# A helical minibinder for a BLUF domain

A phenylalanine, set in a loop between a proline and a glycine, is the most distinctive residue of this site on a BLUF domain-containing protein from Alphaproteobacteria. All structures and binding effects described here come from computation, not experiment.

Target: MNLVQLIYASRPFGFDHSALDSILAQSRRCNTRDGLTGALICRGDIYLQLLEGEADAIDATYARILRDDRHLEINRLSYEVATKRLFPTWAMRSDPARSWMWSQEDVANGAATRASPDHVLGIFRRLAAEPAERPRLTIV

Starting binder, 88 residues: SRRLRERLAREIRRESNRIYEENKEEARRKQQAIKFVERLIRESEGLSGELRGGLRARLAYLEADAREHAAEVKAELDALQRALKEVT

Co-folded model of the target and the binder:
Amino acid sequence: MNLVQLIYASRPFGFDHSALDSILAQSRRCNTRDGLTGALICRGDIYLQLLEGEADAIDATYARILRDDRHLEINRLSYEVATKRLFPTWAMRSDPARSWMWSQEDVANGAATRASPDHVLGIFRRLAAEPAERPRLTIV
Amino acid sequence: SRRLRERLAREIRRESNRIYEENKEEARRKQQAIKFVERLIRESEGLSGELRGGLRARLAYLEADAREHAAEVKAELDALQRALKEVT
Repeated sequence: MNLVQLIYASRPFGFDHSALDSILAQSRRCNTRDGLTGALICRGDIYLQLLEGEADAIDATYARILRDDRHLEINRLSYEVATKRLFPTWAMRSDPARSWMWSQEDVANGAATRASPDHVLGIFRRLAAEPAERPRLTIV
Repeated sequence: SRRLRERLAREIRRESNRIYEENKEEARRKQQAIKFVERLIRESEGLSGELRGGLRARLAYLEADAREHAAEVKAELDALQRALKEVT
């Protein structure tokens, strides 16, 4: 079993809604090519992202993300073997942050960097159980 | 000591936020300039190749400038992120 779930956070930088669309378009193309699935939770202060798939493909993709200047302050939050995908039909699902996730104040105080792998995986498990929402990113 | 580490962490976070906020508006302005030139290229369909070539050269310059700015900011913030991890 080579299925891995990678979760990381990053900080949006200098881009409006069209920059998010560009990130999503590239992610969907690359994930379809590489057999990856996942979800992106977006808010003006944080991107929180899960990728799932074969370990070598995940590692190669993360290396590209680390070099990408559209993702600032990248912090890996979890890298664990999994038995099944959370988002098996999504090359990259995109959702706005939910009210039950960290507040902007929590994130400013480092909540994402202190979170356990189980906590962040729980965020995506809960998201996967909810219907997809079309994101309406509020530009700040 | 723990008090010193906590103070340093707060200062690093504050500096990171200052750098992020100071550069965010400049990055937005660079993206606006890119979008403007992209629009001119679309609206100049059918006009001379010399004009459109000049617009594409301007676009390439603006895109490289925005990438360079973003890379500089990223390098600075990554260094502060490493420092923050050392004190927390």

Every substitution is in the binder. Each mutant is built on the baseline, the best design so far, and replaces it only if predicted to bind better.

## The two binder helices

What happens on changing lysine 74 to tyrosine and glutamine 81 to asparagine?

Result: Predicted binding is weaker. Neither the start nor this helix 2 mutant docks convincingly, so no contacts explain the difference.

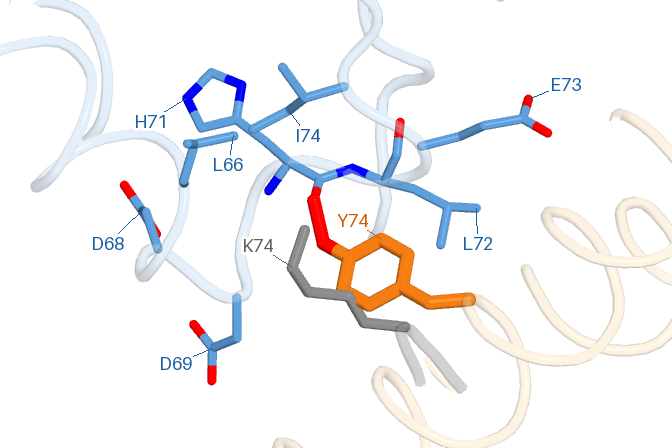
Lysine 74 to tyrosine near target Asp69 and Leu72, with the old side chain gray, the new one orange and target residues blue. Throughout, dashed lines are the polar contacts of just the one model drawn; only those that persist from model to model count as bonds in the text.

What does tyrosine 20 to tryptophan do?

Result: The mutant is predicted to bind better and becomes the baseline. A credible binding mode appears, with Trp20 on helix 1 lying against target Arg11, Gly44 and Asp45 and hydrogen bonding to the Pro12 backbone. The broad indole and its NH donor probably anchor the helix.

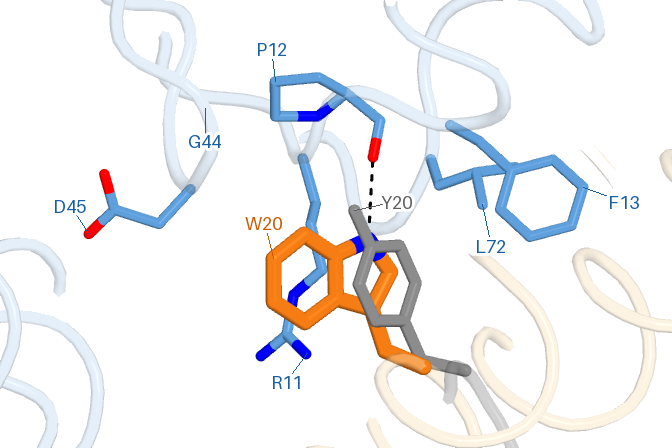
Tyrosine 20 to tryptophan with target Arg11, Pro12, Gly44 and Asp45.

How do glutamine 31 to arginine and alanine 70 to valine fare?

Result: The modelled interaction gets stronger, and both are kept. Val70 retains alanine's contact with target Phe13 and also reaches Asp69, plausibly filling spare room. Position 31 stays peripheral, brushing target Phe13 and Gly14 instead of Gly14 and Asp16. The gain, which cannot be divided between the substitutions, comes despite lost contacts to target Gly44, His71 and Glu73.

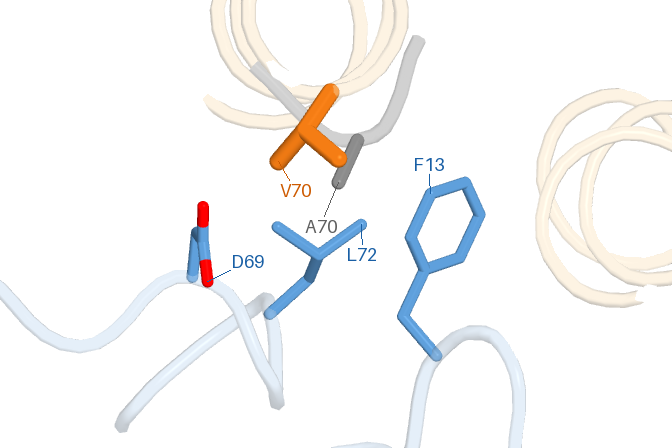
Alanine 70 to valine with target Phe13, Asp69 and Leu72.

What follows from arginine 31 to aspartate with lysine 74 to phenylalanine?

Result: Predicted binding is far weaker, with no reliable docking. Arg31 grazes the target's Phe13 loop in the baseline, and Lys74 rests on target Leu72. Removing positive charge near target Asp16 and Asp69 may be the cost.

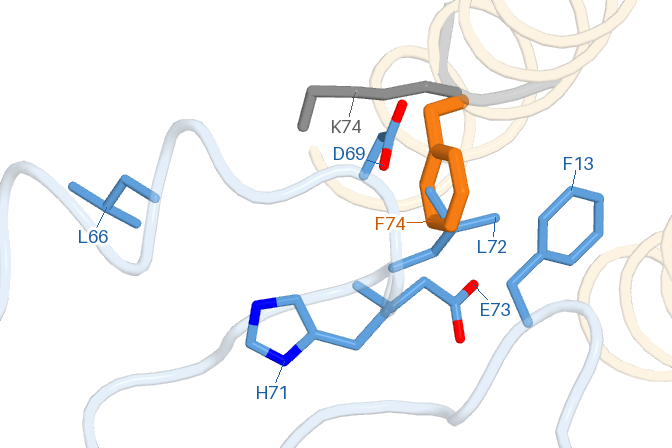
Lysine 74 to phenylalanine, overlaid on the baseline pose, near target Asp69 and Leu72.

What about histidine 69 to glutamate and lysine 85 to glutamate?

Result: This mutant is predicted to bind much worse and has no dependable placement. Binder His69 touches target Phe13, while Lys85 has no lasting partner. A carboxylate is probably a poor neighbour for the ring, although the added negative charge at either position could matter.

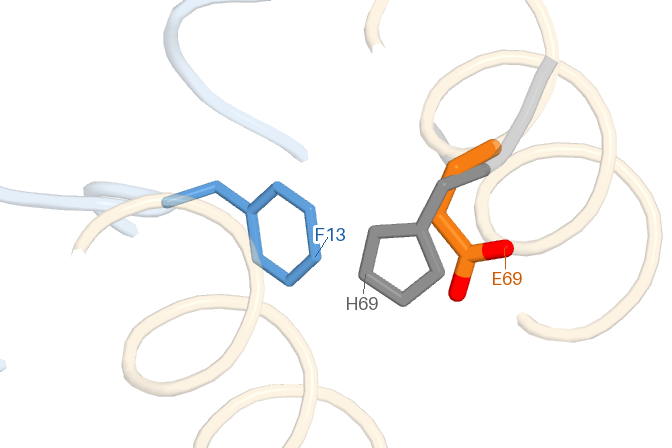
Histidine 69 to glutamate, overlaid on the baseline pose, beside target Phe13.

## Helix 1 along the target loops

What is the effect of asparagine 17 to glutamine with alanine 27 to serine?

Result: The modelled interaction gets much weaker and the docking becomes uncertain. Baseline Asn17 hydrogen bonds to target Arg11 and the Ala108 backbone, and Ala27 touches target Phe13. A longer amide may overshoot its partners, or a hydroxyl may suit the ring poorly.

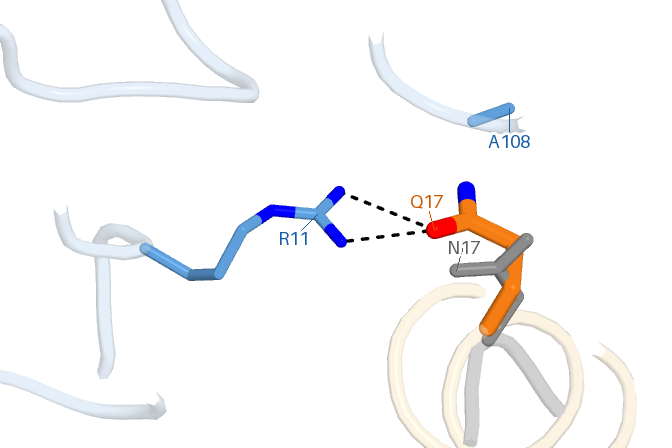
Asparagine 17 to glutamine with target Arg11 and Ala108.

How does asparagine 23 to glycine compare?

Result: Predicted binding is far weaker, and no clear binding mode remains. Glycine removes a side chain that sits against target Phe13, and it probably loosens the helix too.

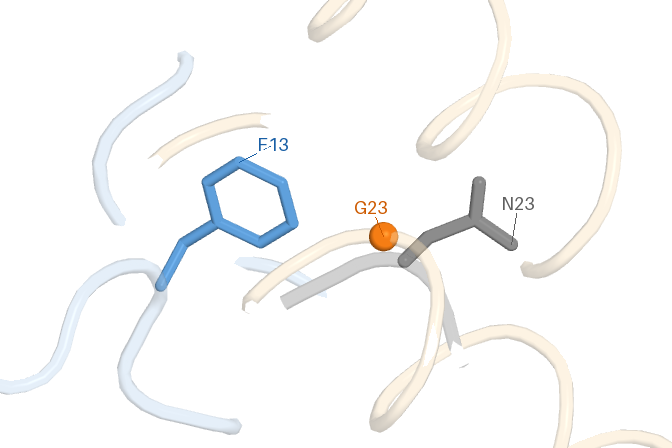
Asparagine 23 to glycine beside target Phe13.

What comes of alanine 27 to valine and glutamine 81 to threonine?

Result: The mutant is predicted to bind much worse, without a settled position. Valine may crowd target Phe13 where alanine fits, while threonine may be too short for Gln81's hydrogen bond to target Asn75.

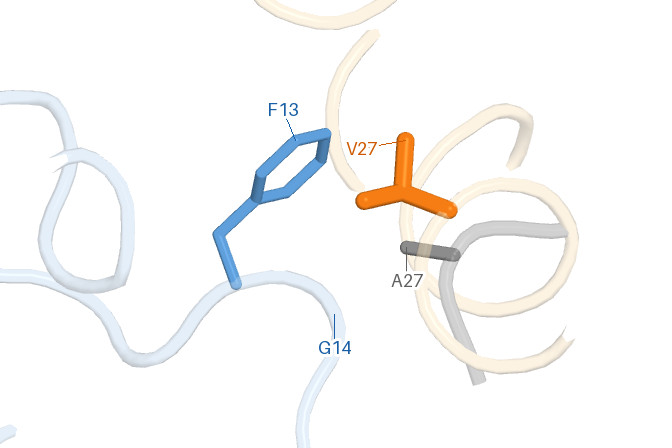
Alanine 27 to valine with target Phe13 and Gly14.

And arginine 13 to lysine with arginine 31 to proline?

Result: The modelled interaction gets far weaker and loses its defined geometry. Binder Arg13 leans on target Asn109 near the like-charged Arg114, and lysine keeps that charge. Proline, which disrupts helices, is the likelier cause, here beside the target's Phe13 loop.

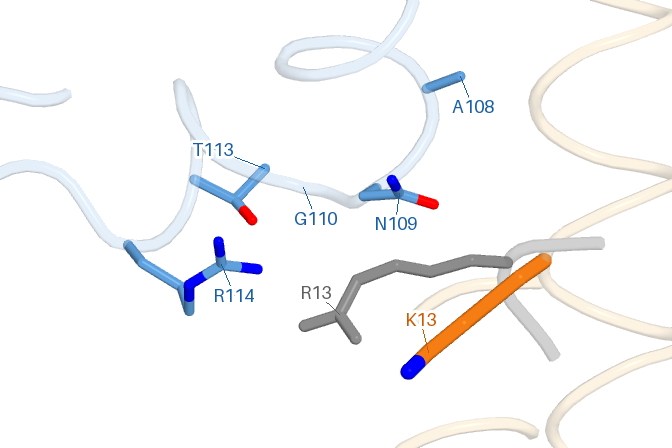
Arginine 13 to lysine, overlaid on the baseline pose, near target Asn109 and Arg114.

## Helix 2 and the flanks of the site

What does arginine 67 to methionine do?

Result: Predicted binding is weaker. Neither side chain holds a target contact, though binder Arg13 comes away from target Asn109. The contacts offer no direct explanation.

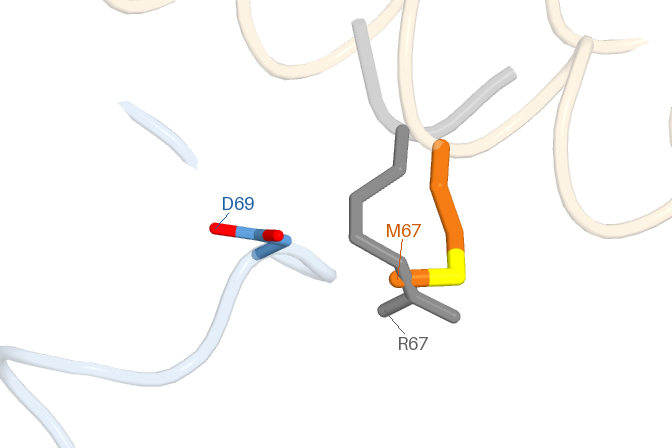
Arginine 67 to methionine with target Asp69.

What happens with valine 70 to phenylalanine?

Result: The mutant is predicted to bind far worse and no longer docks reliably. Valine fits against target Phe13 and Asp69, a space that apparently accepts alanine or valine but not a whole ring.

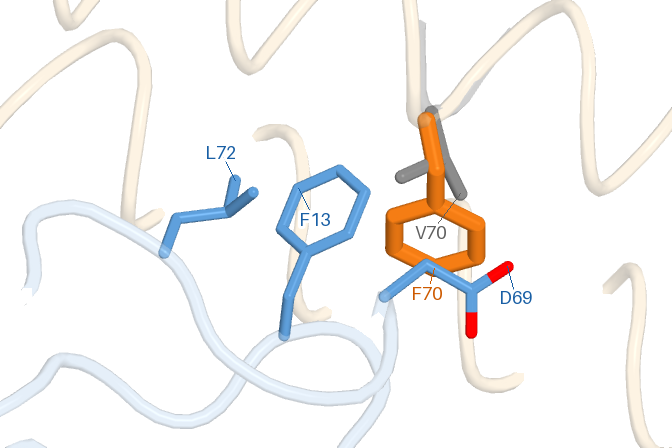
Valine 70 to phenylalanine, overlaid on the baseline pose, with target Phe13, Asp69 and Leu72.

How do tryptophan 20 to histidine and asparagine 23 to tryptophan fare?

Result: Predicted binding is much weaker, with the placement unresolved. Histidine offers less surface than Trp20 lays against target Arg11 and Asp45, and may miss the Pro12 backbone. Tryptophan at 23 may also be too bulky beside target Phe13.

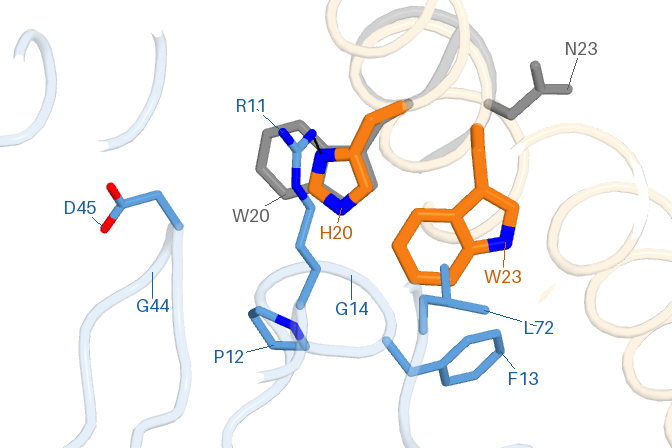
Tryptophan 20 to histidine and asparagine 23 to tryptophan, with target Arg11, Pro12, Phe13 and Asp45.

What about arginine 13 to aspartate with glutamine 81 to glutamate?

Result: The modelled interaction gets far weaker, leaving no trustworthy docking. Aspartate should relieve repulsion from target Arg114, but may lose the contact with Asn109. Glutamate alters the group bonded to target Asn75 and brings negative charge near Glu73. Either could be responsible.

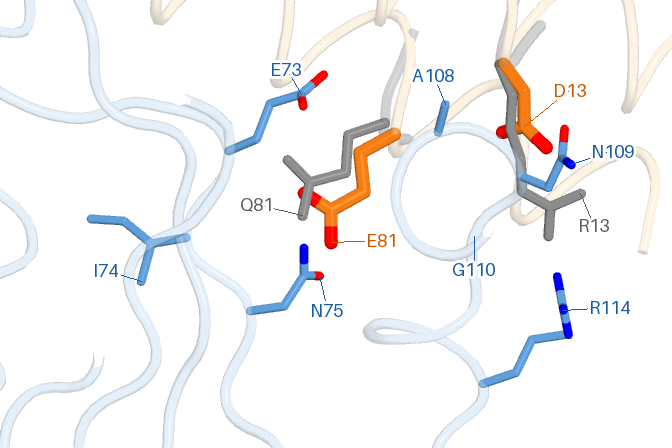
Arginine 13 to aspartate and glutamine 81 to glutamate, overlaid on the baseline pose, with target Glu73, Asn75, Asn109 and Arg114.

What follows from asparagine 17 to aspartate and arginine 28 to methionine?

Result: This mutant is predicted to bind much worse and finds no clear position. Aspartate could attract target Arg11 but cannot donate a hydrogen bond to the Ala108 backbone. Arg28 only skims target Gly14 and Phe15, though its charge may count.

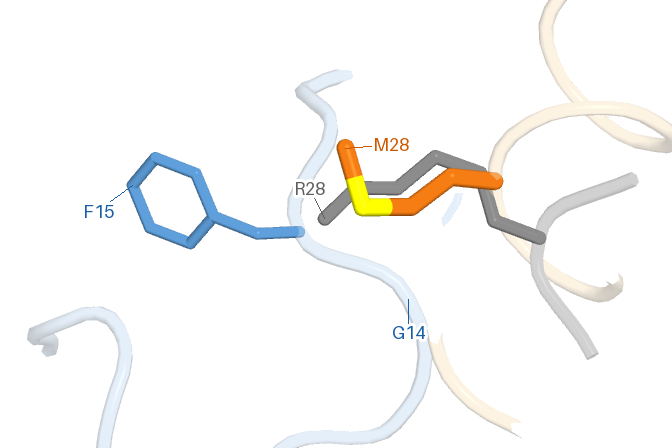
Arginine 28 to methionine with target Gly14 and Phe15.

What if arginine 28 to methionine comes with leucine 77 to aspartate instead?

Result: Predicted binding is far weaker and the docking doubtful. Leu77 rests on target Leu72 and Glu73, where aspartate would remove hydrophobic surface and add a like charge. Met28 is never tested alone, so its share is unknown.

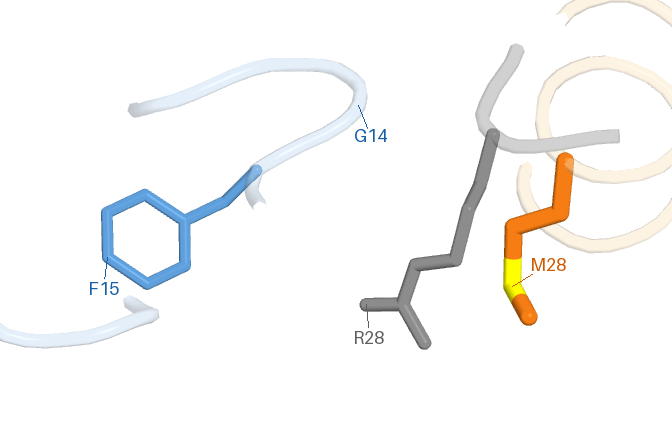
Arginine 28 to methionine, overlaid on the baseline pose, with target Gly14 and Phe15.

## Around the target's Gly14 and Asp16

What is the effect of lysine 35 to arginine?

Result: The modelled interaction gets stronger, and Arg35 joins the baseline. It preserves the salt bridge to target Asp16 and also touches Ser18, probably thanks to its longer reach and broad guanidinium. Binder Arg28 settles against target Phe15 and Gln32 hydrogen bonds to target Asp16, while Lys24 loosens from target Phe13.

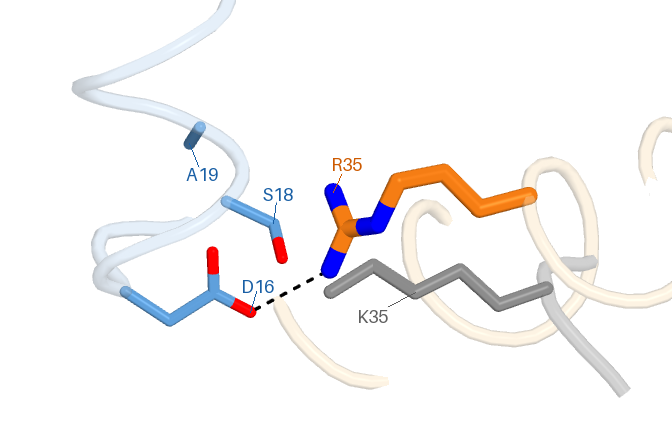
Lysine 35 to arginine with target Asp16, Ser18 and Ala19.

How do asparagine 17 to glutamate and arginine 31 to histidine compare?

Result: Predicted binding is much weaker, with no convincing binding mode. In this baseline, Arg31 hydrogen bonds to the backbones of target Phe13 and Asp69 and lies against Arg70, a span histidine probably cannot cover. Glutamate also lacks the donor Asn17 offers the target's Ala108 backbone.

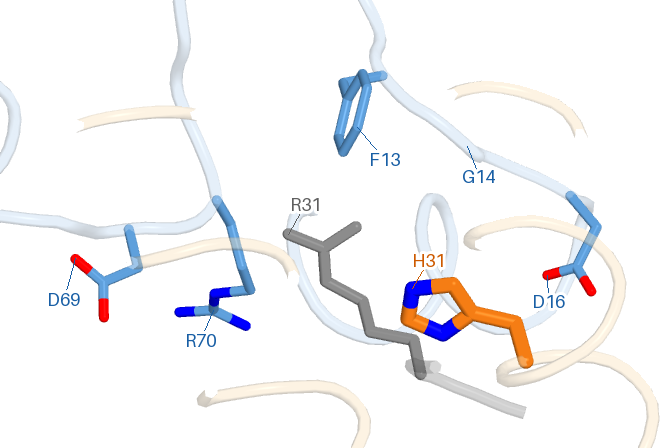
Arginine 31 to histidine with target Phe13, Gly14, Asp69 and Arg70.

What comes of serine 16 to methionine and lysine 24 to serine?

Result: The mutant is predicted to bind better, and both are kept. Where lysine only grazes the loop, Ser24 fits against target Phe13 and hydrogen bonds to the Gly14 backbone. Met16 merely brushes target Glu73, so Ser24 is the likelier contributor, though it is not isolated. Binder Arg31 gains a bond to the target's Gly14 backbone and Lys74 a salt bridge to target Asp69, while Gln32 releases target Asp16.

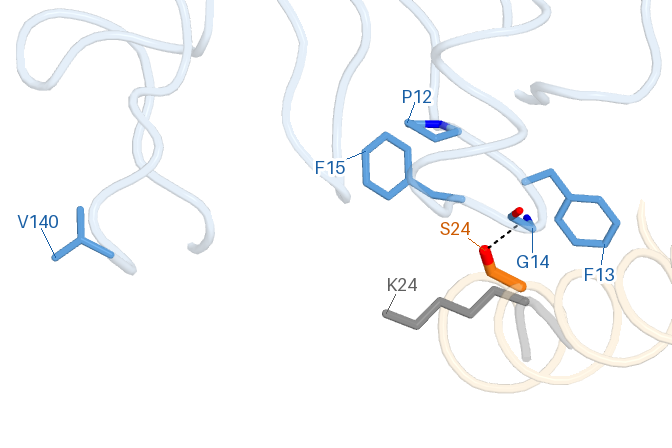
Lysine 24 to serine with target Pro12, Phe13, Gly14 and Phe15.

## The whole interface

The best design carries Met16, Trp20, Ser24, Arg31, Arg35 and Val70. It docks confidently in the model and is predicted to bind far better than the start.

Final binder: SRRLRERLAREIRREMNRIWEENSEEARRKRQAIRFVERLIRESEGLSGELRGGLRARLAYLEADAREHVAEVKAELDALQRALKEVT

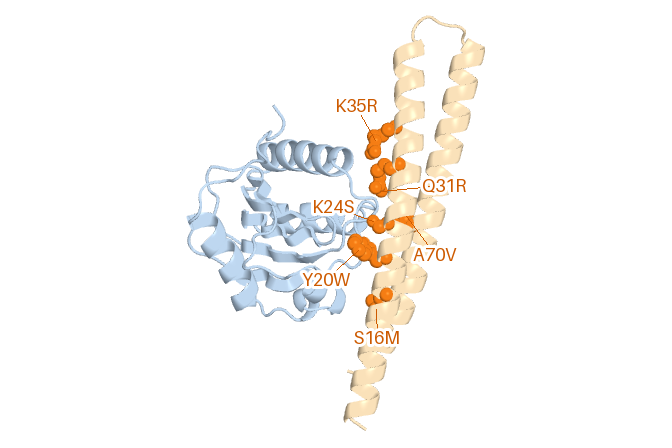
The final complex, target pale blue and binder pale orange, with side chains that differ from the start as orange spheres.

The predictions favor enclosing target Phe13 between both helices, using small or medium side chains: binder Asn23, Ser24, Ala27, His69, Val70 and Val73. On one side, they favor tryptophan at 20 against target Arg11, Pro12 and Asp45, with asparagine at 17 bonded to target Arg11. On the other, binder arginines at 28, 31 and 35 follow the target's loop, offering backbone hydrogen bonds from 31 and a salt bridge from 35 to Asp16. Binder Lys74 pairs with target Asp69, and Leu77 covers target Leu72.

The clearest things to avoid are glycine at 23, a large ring at 70 and methionine in place of Arg67. Paired substitutions also suggest, less firmly, avoiding proline in helix 1, replacements for Asn17 or Ala27, and new acidic side chains facing the target's phenylalanine or its acidic loops.